# Mutations in a minibinder against a Streptomyces DUF4326 protein

The target was a DUF4326 domain-containing protein from Streptomyces.

Target sequence: MTTEPRRIQRRRTPGWTLANATANPNGAVIVSRPSRFGNPFTIADAIEAEMGEPRSACAANYAEWLRVGTEGGWYEETYRIGRQVFDRRRILADLHTLRGKDLACTCPLPEPGQPDHCHAAVLLELARKEPTP

Starting binder sequence: MKEELEKYTKESFKINHKIGGAPARAIAVVLFVIPMDVKNGASPKLIEKHLLVFKKLAKKIDDKDPKVKKRKKELQKLVKKMLKIARAN

Predicted complex (target, then binder):
């Protein structure tokens, strides 16, 4: 039986646990803040920047940040949100720990057939492409 | 136009990173969008729309700290240059 890693929604409902939310035998990882895999490009900032689709803008910036880093001078290696520092190099170094696992974030799941505007979807794709040991 | 916009966007990122706070975080979002606009062949009008948001956000920067005031003025000069480029095309 082959279980495709999925994006799952972390909920605040009583009784919700990561272990019960995943059917993946490889387990699941929470990737929303304050996880080191969290997205420093916040929805609140995208709304303040008047983005038409704030969640999409945040996910796109996360993907591009991880892809290019400081090449061409567009991004920094680190971003600070509150007291937390998000480090591109650490995220990339640890991507292999996510391979094969469901990834949980508080973002709403997309409607069927619609794109997932969540940084967790970016991480799923990147982890899938990690070299096999 | 693309090379000049990229140059001024990079300079703006460096200055903005040192300011911090809520307006600067939102400015960073807009600054991330400009290179994507250029890469995707967006119209000068769309680029101008995003630059006007940048200009608005830069005006909101609290400049009580003299170091921040200097950096705010630098950002305001940069966005004016970028707007001039977008409007010329």

All structures and binding effects described here were predicted by computation, and none was measured.

## Step 1: G20E

Introducing G20E into the binder gave no appreciable shift in predicted binding. Position 20 lay in a loop, where neither glycine nor glutamate kept a steady contact with the target, so the added charge had no evident partner. The starting design remained the parent, the best design so far and the basis for the next step.

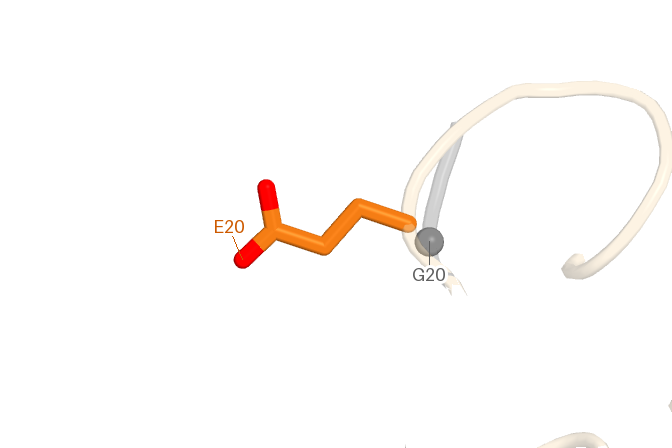
G20E, with the old residue in gray and the new in orange; target residues, blue in these close-ups, are too distant to appear. Throughout, dashed lines are the polar contacts of just the one model drawn; the discussion ignores those that don't recur across predictions.

## Step 2: K10Y/A26R

K10Y/A26R, compared with the parent, was predicted to reduce affinity for the target. Lys10, in the binder's first helix, had hydrogen-bonded to the backbone of target Gly72 and packed against Gly72 and Trp74. Ala26, in the second helix, had rested on target Glu48 and Ala49. The variant could not be placed on the target with confidence. Tyrosine may have disturbed the loop contact, or arginine may have crowded a site suited to a methyl group, but the effects could not be separated. Neither mutation was kept.

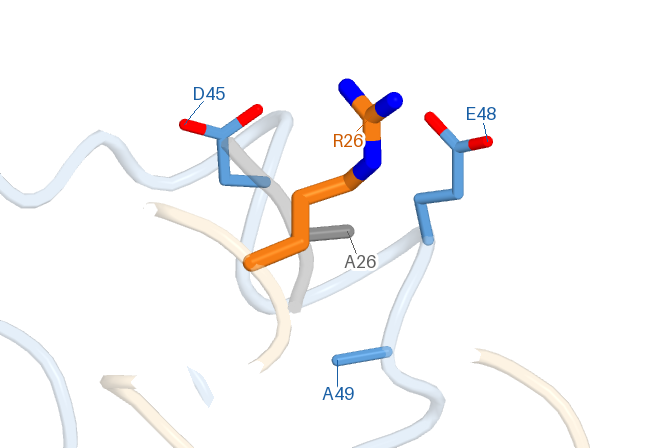
A26R beside target Asp45, Glu48 and Ala49.

## Step 3: P35A

Next to the parent, the P35A variant was predicted to bind the target worse. Pro35, in the binder's second helix, had packed against target Trp74, and with alanine no reliable binding arrangement emerged. Proline rings often stack well on aromatic side chains and also shape the helix around them, and either role may have mattered. Proline was retained.

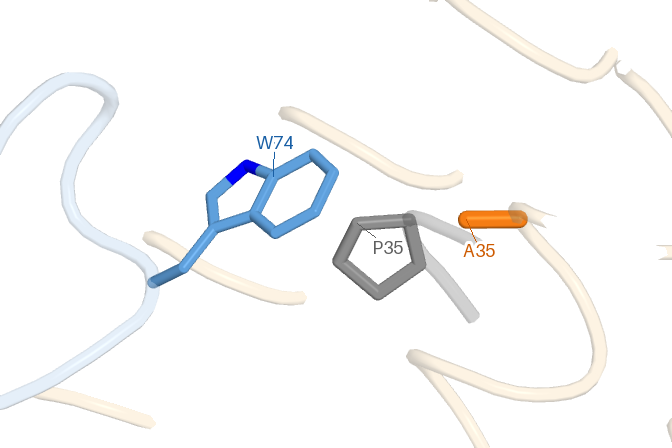
P35A beside target Trp74.

## Step 4: E6L/M36R

Introducing E6L/M36R brought a predicted improvement in binding. Glu6, in the binder's first helix, had packed on target Trp74, which leucine only grazed. Met36, in the second helix, had packed on target Ala60 and Glu64, whereas arginine lightly touched Ala60 and Asn61. Binder Ala26 lost contact with target Ala49, and binder Lys39 no longer lay close to the like charge of target Arg67.

Relief of that repulsion may have helped, as may trading an acid for a base against an acidic surface. The sparse new contacts did not explain the gain, and neither mutation could be credited alone. Both passed into the new parent.

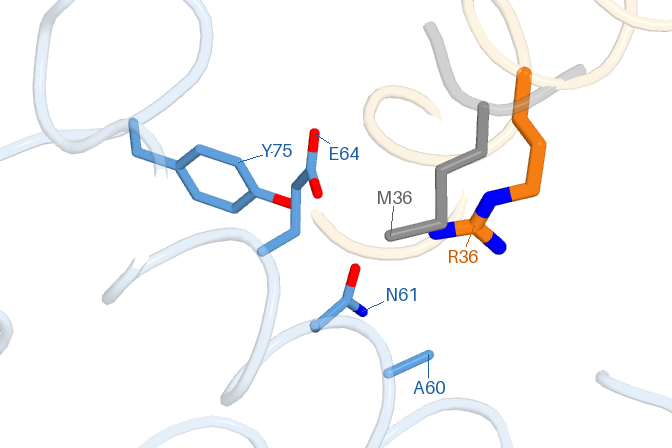
M36R among target Ala60, Asn61, Glu64 and Tyr75.

## Step 5: P35N

P35N, compared with the parent, was predicted to weaken binding. Asparagine still packed on target Trp74, but other contacts along the binder's second helix changed. Val29 left target Asp45, Val30 left target Ala49, and Phe32 exchanged target Phe41 for Glu64. Together with the alanine result, this suggested that proline helped to position the helix as well as touching the tryptophan. The parent was unchanged.

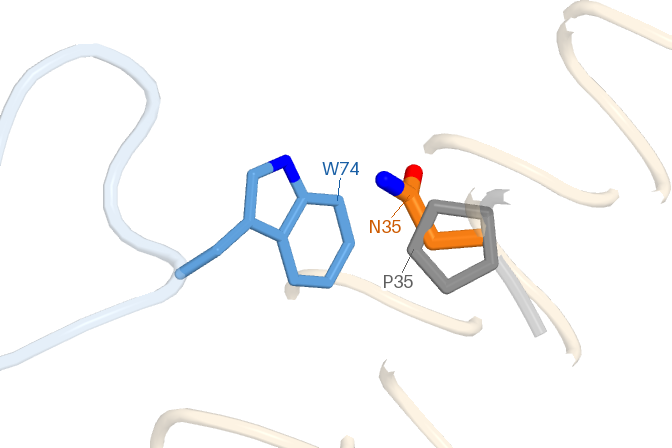
P35N beside target Trp74.

## Step 6: H17R

Next to the parent, the H17R variant was predicted to bind about equally well. His17, in the binder's first helix, had packed on target Glu76. Arginine formed a salt bridge with that glutamate, and binder Ala26 regained target Ala49. A new ion pair can yield little when it must repay the cost of shedding water and ordering a long side chain, which may have been the case here. Histidine stayed.

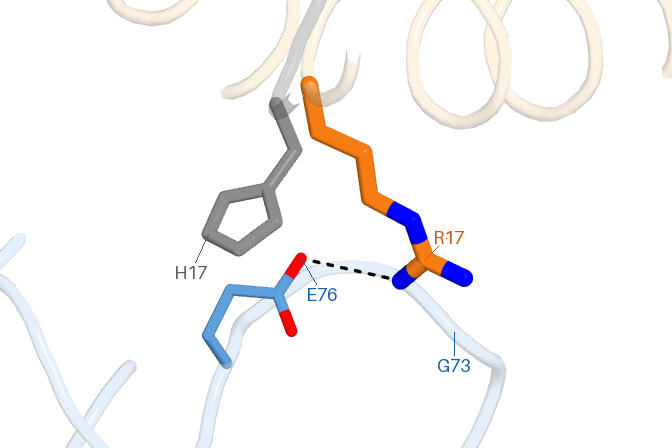
H17R near target Gly73 and Glu76.

## Step 7: K10T

Introducing K10T improved predicted binding. Binder Lys10 had hydrogen-bonded to the backbone of target Gly72 and packed on Trp74, while threonine both packed on Trp74 and hydrogen-bonded to it. Binder His17 gained a hydrogen bond to target Glu76, and binder Phe32 reached Trp74 as binder Thr9 lost it. A short hydroxyl-bearing side chain may have let this target loop settle more favorably, with less flexibility to surrender than lysine. The variant became the parent.

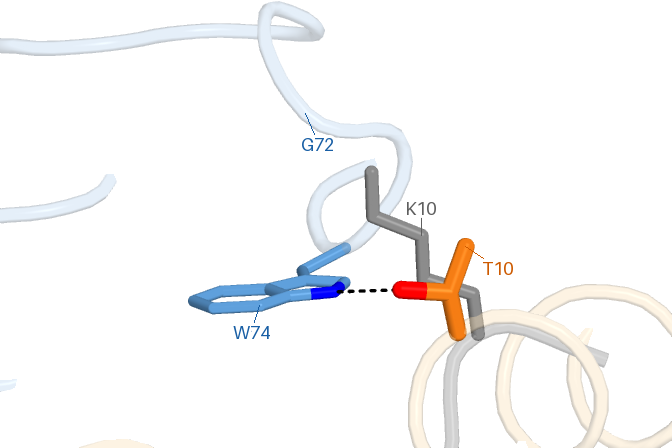
K10T beside target Gly72 and Trp74.

## Step 8: R36H/V53D

R36H/V53D, compared with the parent, was predicted to reduce affinity greatly. In this parent, binder Arg36 hydrogen-bonded to target Asn61, and Val53, in the third helix, packed on target Ala49 and Glu50. The model gave no dependable placement for the variant. Histidine lacks the reach of arginine, and aspartate would set a negative charge beside Glu50 in place of a nonpolar contact. Either could have contributed, and both were discarded.

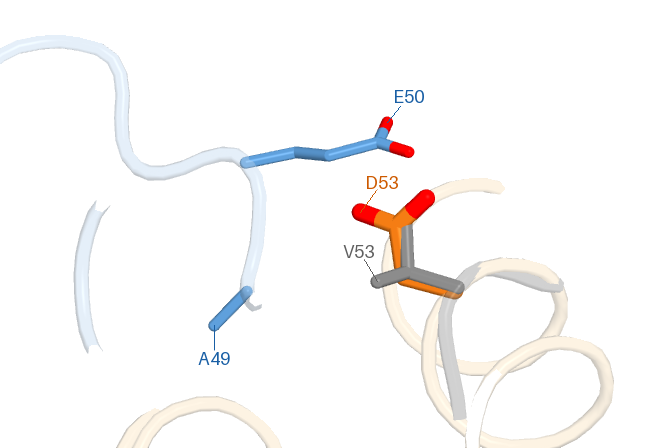
V53D beside target Ala49 and Glu50, with the variant superimposed on the earlier design's pose.

## Step 9: R25K

Next to the parent, the R25K variant was predicted to bind less well. Arg25, in the binder's second helix, had formed a salt bridge with target Asp45 and packed on both Asp45 and Ile81. Lysine preserved the interactions with Asp45 but lost Ile81. Charge alone therefore seemed insufficient, and the longer reach and broad guanidinium group of arginine probably suited the site better. Arginine was kept.

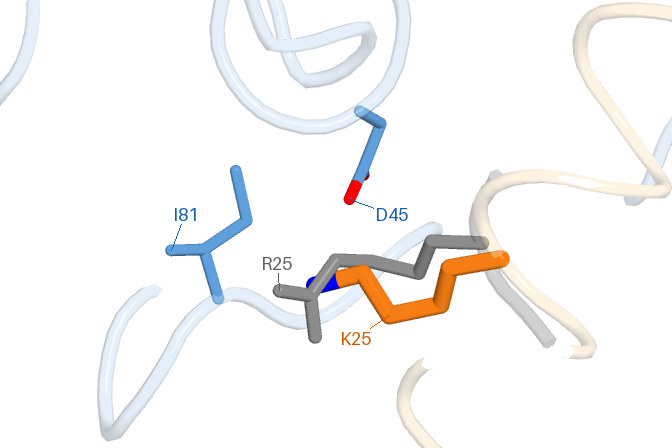
R25K with target Asp45 and Ile81.

## Step 10: K56N

Introducing K56N led to a decline in predicted binding. Lys56, in the binder's third helix, had formed a salt bridge with target Glu50, whereas the shorter, neutral asparagine made no lasting contact. Loss of the ion pair was the simplest explanation, and lysine remained.

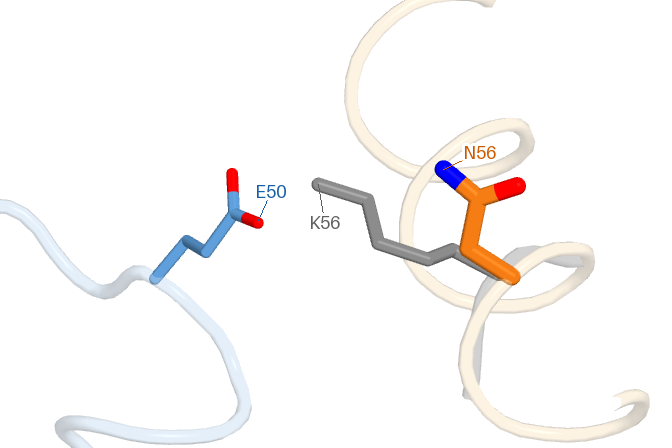
K56N near target Glu50.

## Step 11: F13A

F13A, compared with the parent, was predicted to enhance affinity for the target. Phe13, in the binder's first helix, had packed on target Trp74, and alanine still did so. Binder Thr10 exchanged its hydrogen bond to Trp74 for one to the backbone of target Gly72 and came to rest on Gly73. Binder Arg36 gained a salt bridge with target Glu64, although His17 lost its hydrogen bond to target Glu76.

Two aromatic rings might seem natural partners, but removing the phenyl group apparently gave the target loop room to fit better. F13A was carried into the new parent.

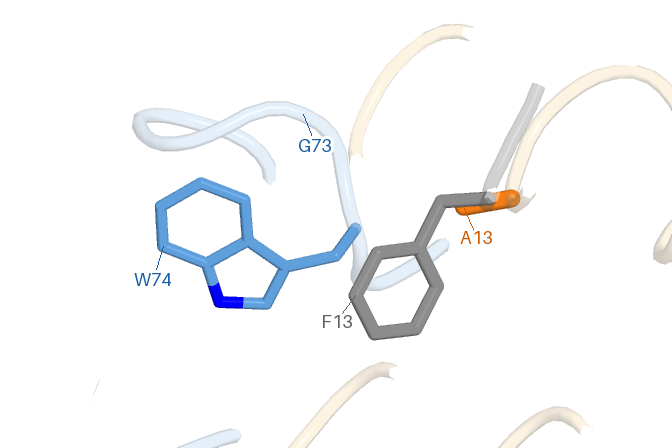
F13A beside target Gly73 and Trp74.

## Step 12: A28L

Next to the parent, the A28L variant was predicted to bind far worse. Ala28, in the binder's second helix, had no steady target contact. Leucine reached target Tyr75, and binder Val29 picked up target Ala46. However, binder Thr10 lost its hold on target Gly72 and Gly73, and binder Phe32 lost Trp74. The added bulk probably acted as a wedge, gaining a local contact while displacing the loop. Alanine was retained.

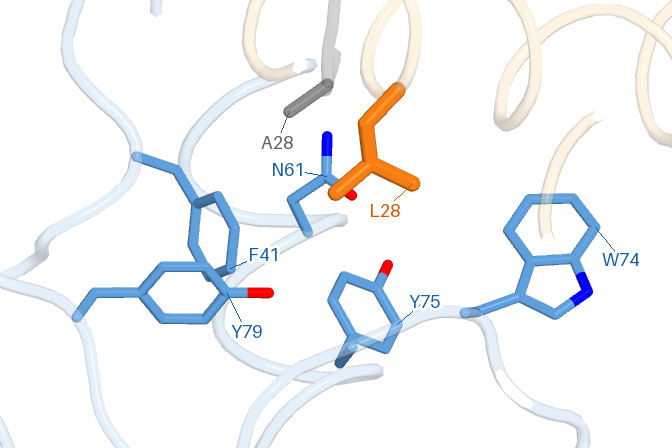
A28L among target Phe41, Asn61, Trp74, Tyr75 and Tyr79.

## Step 13: P35A/S43D

Introducing P35A/S43D produced a large decline in predicted binding. Binder Ala35 packed on target Trp74, as proline had, and loop position 43 made no steady target contact as serine or aspartate. Binder Val30, Leu31 and Phe32 gained contacts with target Met51, Trp74 and Ala60, respectively, but Phe32 left target Phe41, and Thr10 left target Gly72 and Gly73. The earlier results at position 35 made loss of proline a likely contributor, although S43D was never tested alone. Neither was kept.

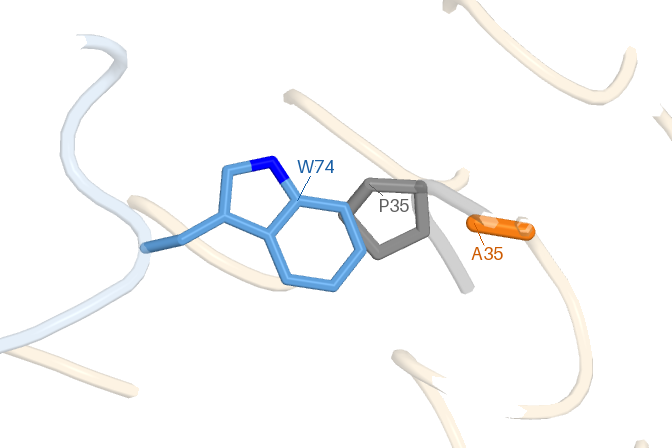
P35A next to target Trp74.

## Step 14: A28L/V38I

A28L/V38I, compared with the parent, was predicted to lower affinity sharply. Binder Leu28 packed on target Phe41 and Tyr75, while position 38, further along the second helix, stayed clear of the target with either side chain. Binder Lys14, Val29 and Phe32 gained target Gly73, Ala46 and Ala60, respectively. Yet Thr10 again lost target Gly72 and Gly73, and Phe32 lost target Phe41. Since A28L alone had caused a large predicted loss, it was probably the main cause, and V38I offered no evident rescue. The parent stood.

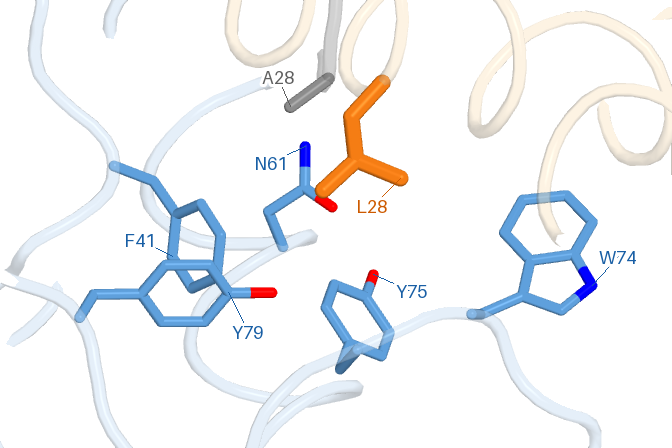
A28L near target Phe41, Asn61, Trp74, Tyr75 and Tyr79.

## Step 15: T10K/G20E

Next to the parent, the T10K/G20E variant was predicted to bind worse. Like threonine, binder Lys10 hydrogen-bonded to the backbone of target Gly72 and packed on Gly73, and it also packed on Gly72 and Trp74. Binder Ala13 and Phe32, however, lost Trp74, and Arg36 lost its salt bridge to target Glu64, though it gained Ala60. Binder Val29 gained target Ala46.

Binder Glu20 again made no steady contact and had been neutral in step 1, so the return to lysine was the likelier cause. Its additional packing seemed to come at the expense of other binder residues. Both mutations were dropped.

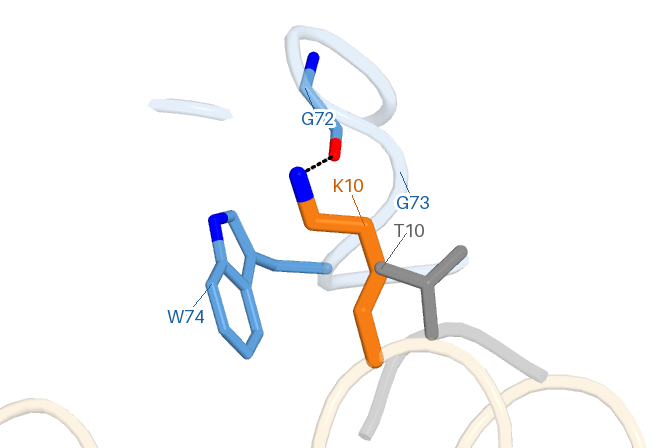
T10K with target Gly72, Gly73 and Trp74.

## Step 16: L57K

Introducing L57K caused a steep fall in predicted binding. Leu57, in the binder's third helix, had packed on target Glu48. Lysine kept that packing and added a salt bridge and a hydrogen bond to the glutamate's backbone, while binder Val29 gained target Ala46. But binder Lys60 lost its own salt bridge with Glu48, and Arg36 lost the one with target Glu64. The new lysine probably competed with Lys60, and removing leucine may also have loosened packing between the binder's helices. It was not adopted.

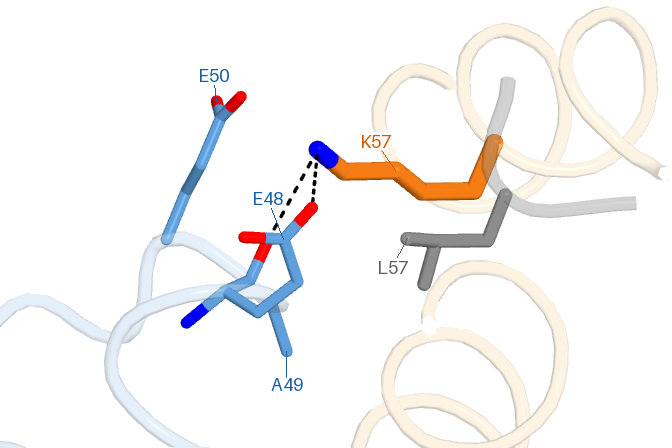
L57K beside target Glu48, Ala49 and Glu50.

## The final design

The best design was the parent established in step 11, carrying E6L/K10T/F13A/M36R. It was predicted to bind far better than the starting design, and its interface was modelled with confidence.

Final binder sequence: MKEELLKYTTESAKINHKIGGAPARAIAVVLFVIPRDVKNGASPKLIEKHLLVFKKLAKKIDDKDPKVKKRKKELQKLVKKMLKIARAN

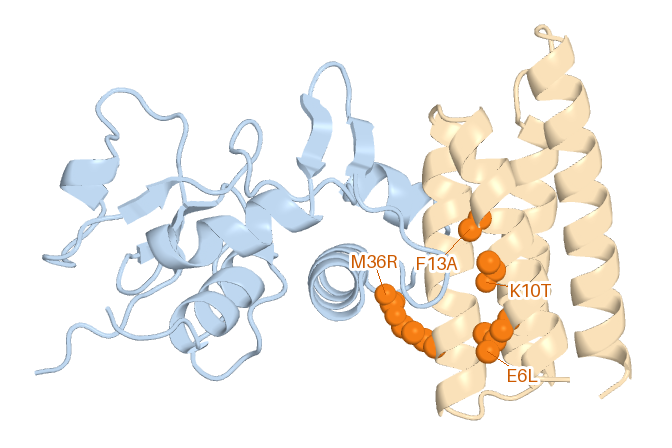
The final complex, with the target in pale blue, the binder in pale orange and the side chains that differ from the start as orange spheres.

## What the target wanted from a binder

Around the target loop bearing Trp74, the predictions favored a close fit with modest side chains at binder positions 10 and 13. Thr10 hydrogen-bonded to the Gly72 backbone, while Leu6, Thr9, Ala13, Phe32 and Pro35 surrounded the tryptophan. Proline fared better than alanine or asparagine at 35, and alanine much better than leucine at 28.

The nonpolar center paired binder Phe32 with target Phe41 and Tyr75, and binder Ala26, Val29, Val30, Val33 and Val53 with the surface around target Ala49 and Met51. Most of these positions were never varied alone, so their importance rested mainly on the modelled contacts.

The target's acidic groups favored long, basic partners: binder Arg25 for Asp45, Lys56 for Glu50, Lys60 for Glu48, and Arg36 for Glu64, with hydrogen bonds to target Asn61 and Tyr75 as well. Further positive charge brought no predicted benefit at 17 and a large penalty at 57, where leucine was preferred. The predictions argued against bulk at 13 or 28, against shortening the basic side chains at 25 or 56, and against new contacts gained by displacing established ones.